Designing an antibody Fv against a Sutterella helix-turn-helix regulator

The target is a helix-turn-helix transcriptional regulator from uncultured Sutterella sp.

Target sequence: MNMLRKSPTTTKPKAAPKNEKYVTPKEAAEILSVSVRTIWNWAADPRKKQAGFPTAIRLSKSVTRFPRSEIQAFAEAMRAA

Starting Fv: VH: QVQLVQSGAEVKKPGSSVKVSCKASGGTIRSYLISWVRQAPGQGLEWMGWIYLKYNMINYAQKFQGRVIITADESSNTAYMELNSLKSEDTAVYYCAKGLYDSESSSYYDGKGASQIWGQGTMVTVSS VL: DIVLTQTPLSLPVSLGDQASISCRSSQSLVEGLAANNLHWYLQKPGQSPKLLIYKVSNRASGVPDRFSGSGSGTDFTLKISRVEAEDLGVYFCSQNSPSLTITFGAGTKLELK

Predicted structure:
């Protein structure tokens, strides 16, 4: 068992954003039209990560950000789905 | 005219894998959210997952996590669904379907692009 | 996951009757950009599902105006004002949750008495 080569590790390739900008949880909530509490719940909920919700980036113990491009992609999926 | 044409019926043994293809024409699969849905004989519809290649997003139903692999190949304009470790309960017709929007190049999201197209279905029979 | 409960599961009708099918969501569908992403499909025997109504109340291209959809939040309804023979089959509701998972109701079989 070559473990094989789990294609799943490549089924969600991370685009390497060249000039990525970041948003706060409040800004993400505005973009997605949800409450900030919903953003925090999604960031902590494994089921939302399965649905492709962006992984939070902790810049410090009290500072959290999300890649803007990933939040915008999630918004597009919400509209497209 | 967007069309989705799926690969032909398959008969499989338990423990094996199946890979169903879904070729798009009349548009570019990169701009589609492609869902995979199955229907066991006499049963309802069961969502398996989707891929949205434009945004590099893939989402699997929890029931199938770890057994299903959804991919797409932009050069062949084809999406694929692979289901591993087959069981008799996996006997079903497998459908691919294009999501409601076609977000082609101009980022135009009005209702004119809001249509859903289903493939013809692929019967997969798993017999012990 | 969000559960969609359809009622009734079987709906016997005579041609010309009005028919009404309910879809109830276990969670409200009003938050986020995926709000009211509740859709209705018809599947005739031996065929792929066909989209009838998207986003609660919008008829898909080619769908007759005798089909209408309504609702919000947790309660959604599909109505057929005058059932024709071509309308017989199984109706499914579906939704895309804010978590971007898709679920279907169990289906309602519209059939002749």
């Amino acid at each position: 068992m070559n473990m094989l080569r789990k294609s799943p590790t490549t089924t969600k390739p991370k685009a390497a954003p060249k000039n990525e900008k970041y948003v706060t949880p409040k800004e993400a909530a505005e973009i997605l039209s949800v409450s900030v509490r919903t953003i925090w719940n999604w960031a902590a909920d494994p089921r939302k990560k399965q649905a492709g919700f962006p992984t939070a980036i902790r810049l410090s113990k009290s500072v959290t950000r999300f890649p803007r491009s990933e939040i915008q992609a999630f918004a597009e999926a919400m509209r497209a789905a | 005219q967007v069309q989705l044409v799926q690969s032909g019926a398959e008969v499989k043994k338990p423990g094996s894998s199946v890979k169903v293809s879904c070729k798009a024409s009349g548009g570019t699969i990169r701009s589609y959210l492609i869902s995979w849905v199955r229907q066991a004989p006499g049963q309802g519809l069961e969502w398996m997952g989707w891929i949205y290649l434009k945004y590099n997003m893939i989402n699997y139903a929890q029931k199938f996590q770890g057994r299903v692999i959804i991919t797409a190949d932009e050069s062949s304009n084809t999406a694929y669904m692979e289901l591993n470790s087959l069981k008799s309960e996996d006997t079903a017709v497998y459908y691919c379907a294009k999501g409601l929007y076609d977000s082609e190049s101009s980022s135009y999201y009005d209702g004119k692009g809001a249509s859903q197209i289903w493939g013809q279905g692929t019967m997969v029979t798993v017999s012990s | 996951d969000i559960v969609l409960t359809q009622t009734p599961l079987s709906l016997p009708v005579s041609l010309g009757d009005q028919a009404s099918i309910s879809c109830r969501s276990s969670q409200s569908l009003v938050e986020g950009l995926a709000a009211n992403n509740l859709h209705w499909y018809l599947q005739k025997p031996g065929q792929s599902p066909k989209l009838l109504i998207y986003k609660v109340s919008n008829r898909a291209s080619g769908v007759p105006d005798r089909f209408s959809g309504s609702g919000s939040g947790t309660d959604f309804t599909l109505k057929i004002s005058r059932v024709e023979a071509e309308d017989l089959g199984v109706y499914f509701c579906s939704q895309n949750s804010p978590s971007l998972t898709i679920t279907f109701g169990a289906g309602t079989k519209l059939e002749l008495k």

Every structure and binding effect here is computed by a model that predicts complexes and rates their interfaces; none is measured. Numbering is sequential along each chain, with H: for heavy, L: for light and no prefix for the target.

Trial 1. What happens with H:Y109->F/L:S99->Y? Result: computed binding goes down, and the starting design remains the current lead. L:S99 in CDR-L3 rests against K48, while H:Y109 in CDR-H3 has no steady partner. Tyrosine may be too bulky beside K48, but the variant cannot be placed reliably, and neither substitution is isolated.

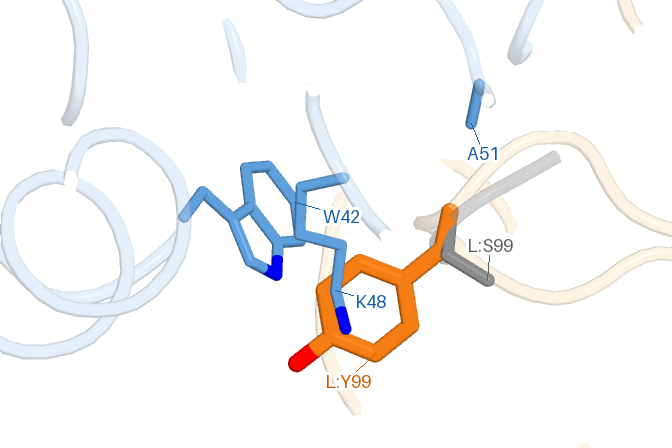
L:S99->Y, with the old side chain gray, the new one orange and target W42, K48 and A51 blue. Here and below, any dashes link polar atoms that lie close in one sampled model; the description keeps to bonds found in a majority of the models.

Trial 2. How does H:N56->E/L:A34->L fare? Result: the pair is inferior by the score. The small L:A34 in CDR-L1 sits against M78, and H:N56 in CDR-H2 makes no lasting contact. Crowding by leucine and the added charge are both possible causes, but the new binding mode is uncertain.

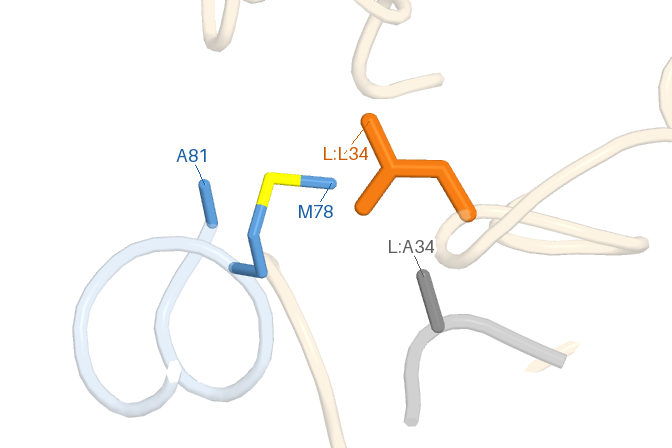
L:A34->L beside target M78 and A81.

Trial 3. What about L:L33->Y/L:N96->D? Result: predicted affinity decreases. L:L33 in CDR-L1 nestles among L32, A75, M78 and R79, while L:N96 in CDR-L3 hydrogen-bonds to the backbone of A81. Tyrosine needs more room, and aspartate lacks asparagine's hydrogen-bond donor. Either could matter, and no dependable structure emerges to distinguish them.

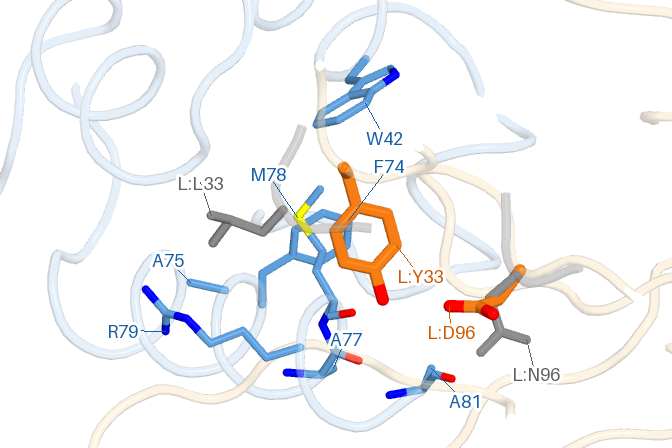
L:L33->Y/L:N96->D among target residues including A75, M78, R79 and A81.

Trial 4. What does L:L33->Y/L:S99->T do? Result: it is predicted to be damaging, and the complex is poorly defined. The substitutions alter the leucine's helical contacts and the serine's contact with K48. Both variants carrying L:Y33 lose ground, which suggests the ring fits badly, though it is never tested alone.

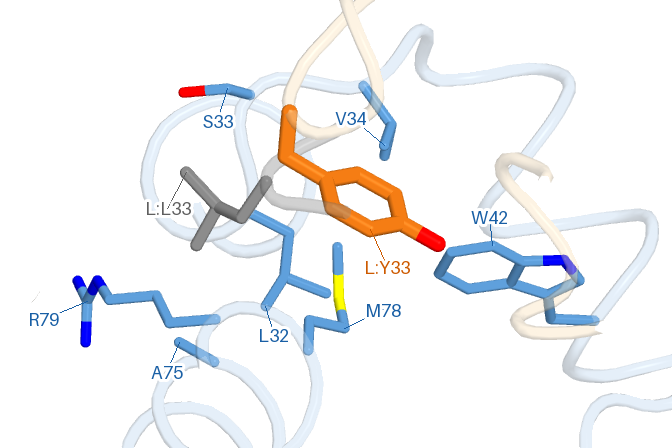
L:L33->Y near target L32, A75, M78 and R79.

Trial 5. Does H:E104->D make a difference? Result: the variant is a poorer predicted binder. This shortens a CDR-H3 side chain while keeping its charge. The glutamate has no consistent target partner and the variant's placement is unsure, so contacts do not explain the loss.

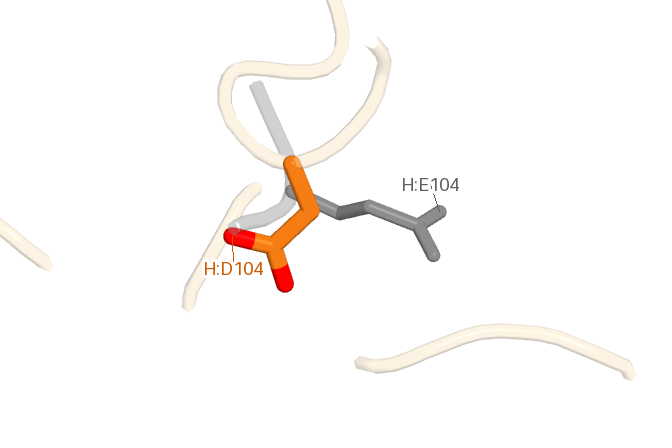
H:E104->D, with no target residue close enough to draw.

Trial 6. What follows from H:Y109->E? Result: computed binding goes up, and this becomes the current lead. Neither tyrosine nor glutamate touches the target steadily. An effect on CDR-H3 shape or a distant attraction to the positively charged target is conceivable, but no direct contact accounts for the gain.

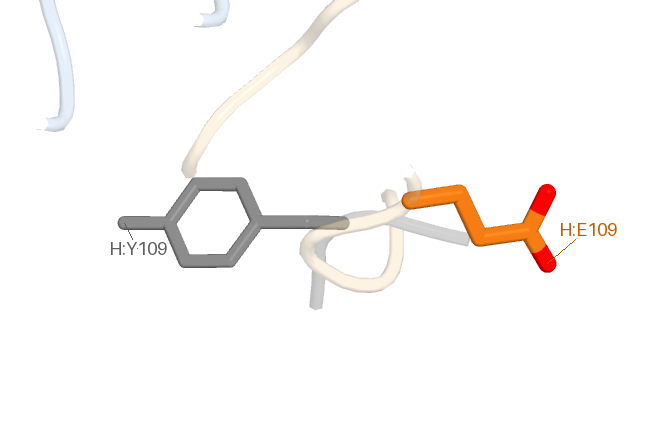
H:Y109->E, with no target residue within drawing range.

Trial 7. How does the design respond to H:Y101->Q? Result: predicted affinity decreases sharply. In the current lead, this CDR-H3 tyrosine lies across E76, R79 and A80 and hydrogen-bonds to E76. The glutamine variant has no trustworthy placement. Glutamine can still form hydrogen bonds, so the ring's broad packing surface is probably what it lacks.

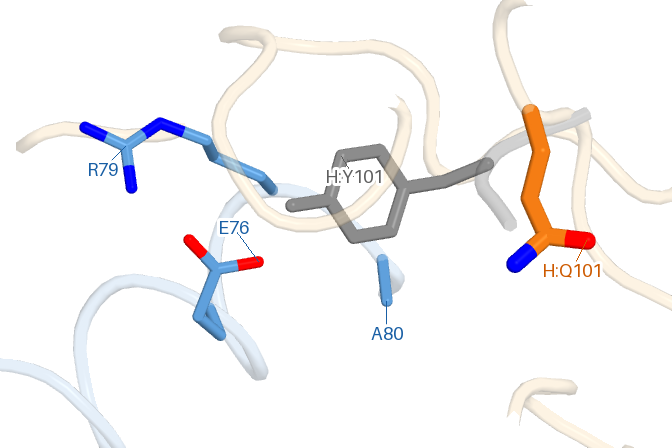
H:Y101->Q facing target E76, R79 and A80.

Trial 8. What is the effect of H:K112->Y? Result: computed binding goes down. This CDR-H3 lysine only grazes R79, and the tyrosine's contacts cannot be assigned. So faint a contact explains little, although swapping a flexible, charged side chain for a ring might disturb the loop.

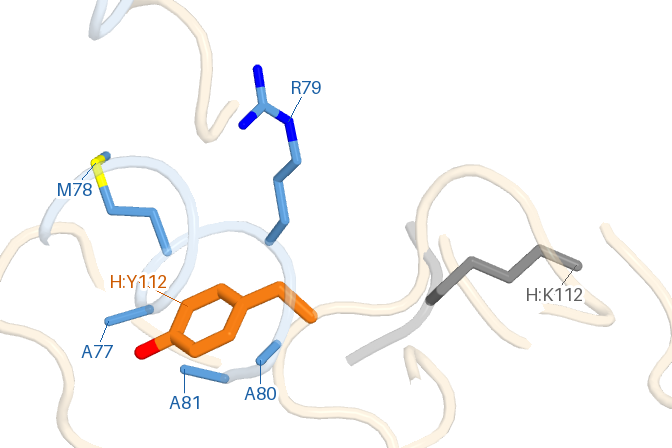
H:K112->Y near target residues A77 through A81.

Trial 9. What comes of L:L33->T? Result: it is predicted to be severely damaging, and the binding mode becomes uncertain. Leucine contacts L32, A75, M78 and R79 and shares a backbone hydrogen bond with L32. Shorter, polar threonine probably cannot fill this largely nonpolar patch. Together with the tyrosine variants, this suggests a need for a medium-sized hydrophobic side chain.

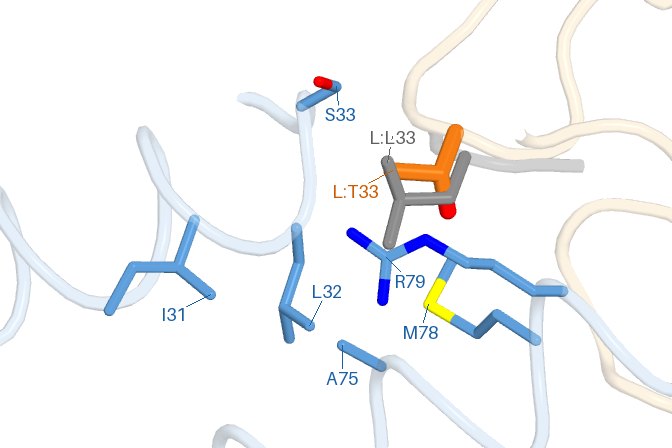
L:L33->T amid target L32, A75, M78 and R79.

Trial 10. Where does H:Y55->H/L:N96->P take the design? Result: predicted affinity increases greatly, and both substitutions join the current lead. In CDR-H2, histidine keeps tyrosine's contacts with A73 and E76 and adds a hydrogen bond to E76, while neighboring H:K54 gains a salt bridge to the same glutamate. Proline loses asparagine's hydrogen bond but stays against A81. Better pairing with E76 and a stiffer CDR-L3 are both plausible contributors, and the credit cannot be divided.

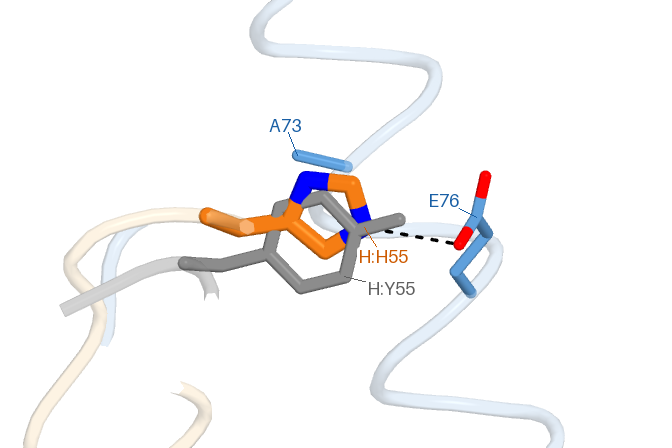
H:Y55->H next to target A73 and E76.

Trial 11. How does H:M57->L/L:A35->E compare? Result: it is superior by the score, and both substitutions are carried forward. The CDR-H2 methionine presses against G52, A73, F74 and A77, whereas leucine only brushes that area. Position L:35 in CDR-L1 has no steady contact before or after. Elsewhere, H:N59 gains a hydrogen bond to Q50 and L:P98 meets R47, while L:E31 lets go of V34 and S35. The benefit may therefore be indirect.

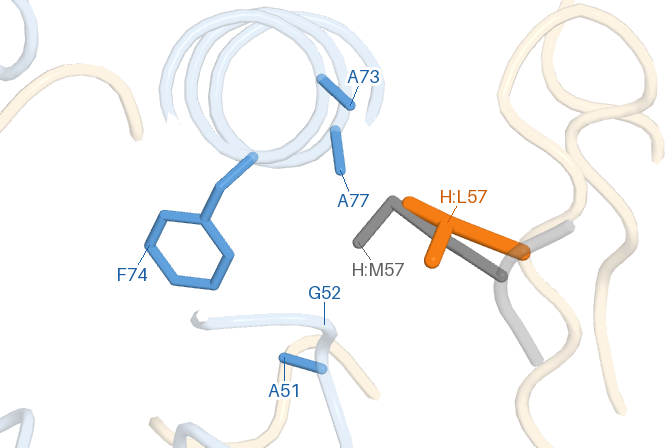
H:M57->L with target A51, G52, A73, F74 and A77.

Trial 12. What happens with L:A34->E? Result: computed binding goes down steeply. Alanine's contact with M78 gives way to a salt bridge with K48, and the Fv shifts. H:Y108 and L:N37 lose hydrogen bonds to the backbones of R79 and M78, respectively. The new charge pair apparently does not repay the disruption, and a preference for a small residue here would also fit trial 2.

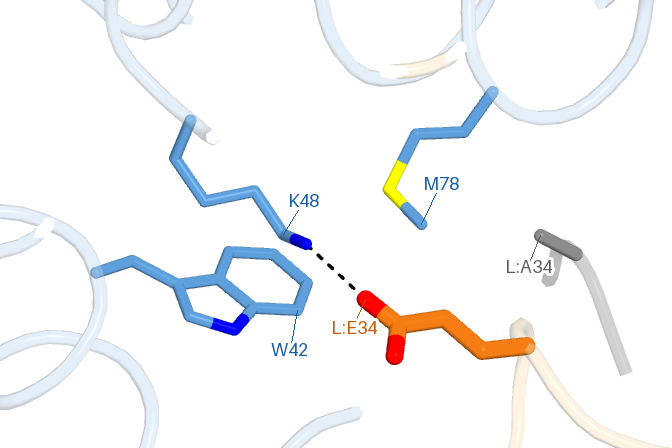
L:A34->E with target W42, K48 and M78.

Trial 13. What does H:K54->N change? Result: the variant is a much poorer predicted binder. Lysine's salt bridge with E76 disappears, and the shorter, neutral asparagine finds no steady partner. Even a new hydrogen bond from H:Y52 to E76 does not compensate, which points to the value of a positive charge here.

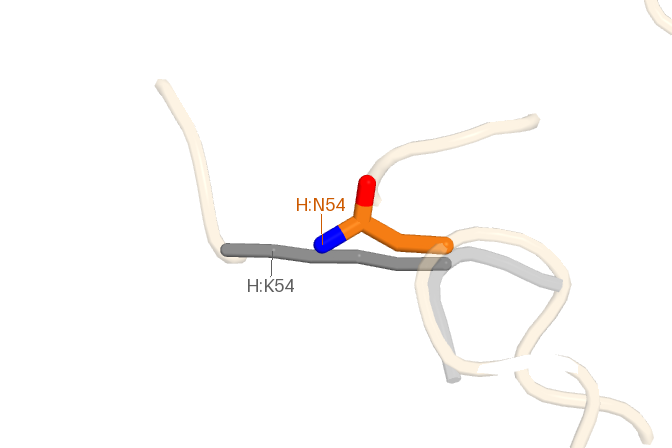
H:K54->N, shown without any target residue.

Trial 14. How does H:W50->F/L:P98->L perform? Result: it is far inferior by the score. In CDR-H2, phenylalanine loses tryptophan's faint contacts with A51 and A77. In CDR-L3, proline's contact with R47 and backbone hydrogen bond to K48 are replaced by leucine resting on W42. The Fv moves, breaking hydrogen bonds to Q50 and R79, and either substitution could be responsible.

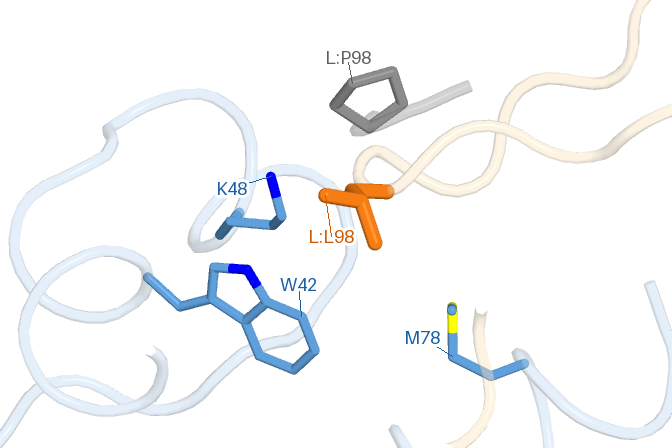
L:P98->L near target W42, K48 and M78.

Trial 15. Does H:S103->T matter? Result: predicted affinity decreases markedly. Both residues merely skim E76, so the local contact offers no explanation. Nearby H:Y101 does lose its packing against E76 and A80, suggesting that the extra methyl group rearranges CDR-H3.

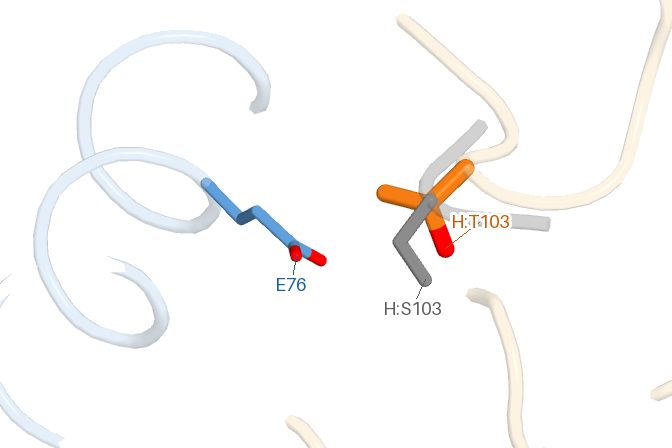
H:S103->T beside target E76.

Trial 16. What about H:Y52->W/H:N59->S? Result: this CDR-H2 pair is predicted to be highly damaging. Tryptophan keeps tyrosine's contacts with E76 and A80 but loses A77, and serine drops asparagine's hydrogen bond to Q50. The H:K54 salt bridge and the H:Y60 backbone bond to Q50 also vanish. The ring may be too large, the serine too short, or both.

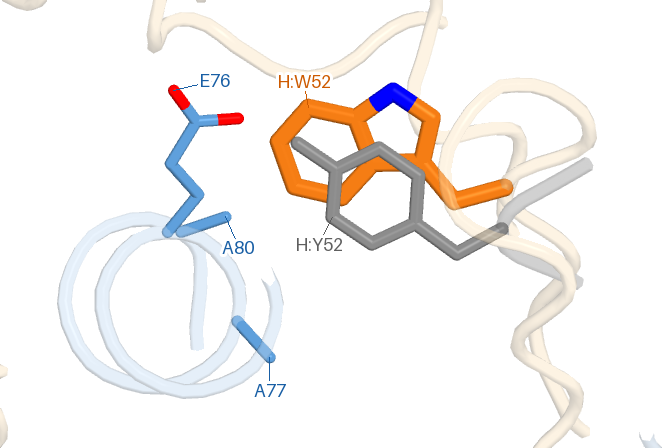
H:Y52->W facing target E76, A77 and A80.

Trial 17. What is the effect of H:G111->S/L:P96->G? Result: computed binding goes down by a wide margin. Glycine hardly reaches A81, where proline sat snugly, and position H:111 in CDR-H3 has no steady contact either way. H:Y108 loses its bond to R79, and CDR-L3 releases R47. Adding or removing glycine alters backbone freedom, so either loop may have changed shape.

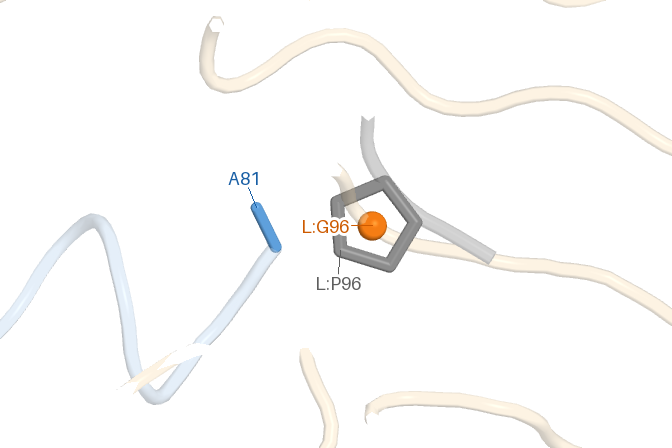
L:P96->G next to target A81.

The best design comes from trial 11 and carries H:Y55->H/H:M57->L/H:Y109->E/L:A35->E/L:N96->P. It is a far better predicted binder than the start, with a confidently modelled interface.

Final Fv: VH: QVQLVQSGAEVKKPGSSVKVSCKASGGTIRSYLISWVRQAPGQGLEWMGWIYLKHNLINYAQKFQGRVIITADESSNTAYMELNSLKSEDTAVYYCAKGLYDSESSSYEDGKGASQIWGQGTMVTVSS VL: DIVLTQTPLSLPVSLGDQASISCRSSQSLVEGLAENNLHWYLQKPGQSPKLLIYKVSNRASGVPDRFSGSGSGTDFTLKISRVEAEDLGVYFCSQPSPSLTITFGAGTKLELK

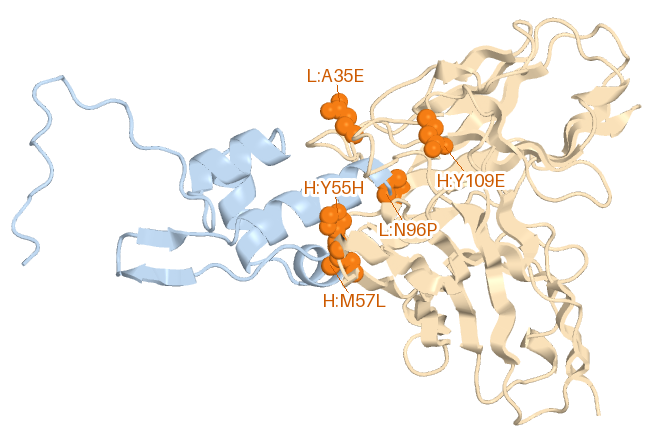
The whole final complex, with the target pale blue, the binder pale orange and side chains that differ from the start as orange spheres.

The predictions favor a binder that holds the target's C-terminal helix, from A73 to A81, with both chains. Around E76, they favor a positive charge at H:54, a hydrogen-bonding histidine at H:55 and tyrosines at H:52 and H:101. Around M78 and A81, they favor leucine at L:33, a small alanine at L:34 and proline at L:96, with L:L100 adding nonpolar contact. H:Y108 and L:N37 hydrogen-bond to the helix backbone, while H:N59, H:Y60, L:P98 and L:S99 hold a second patch at R47, K48 and Q50. The evidence is clearest for H:54, H:101, L:33 and L:34, each of which is tested alone.

The predictions argue against removing the charge that faces E76, giving up the H:Y101 ring, or placing polar or bulky side chains against M78. They also counsel caution in CDR-H3, where even conservative substitutions with little target contact can be costly, although glutamate at H:109 is predicted to be advantageous.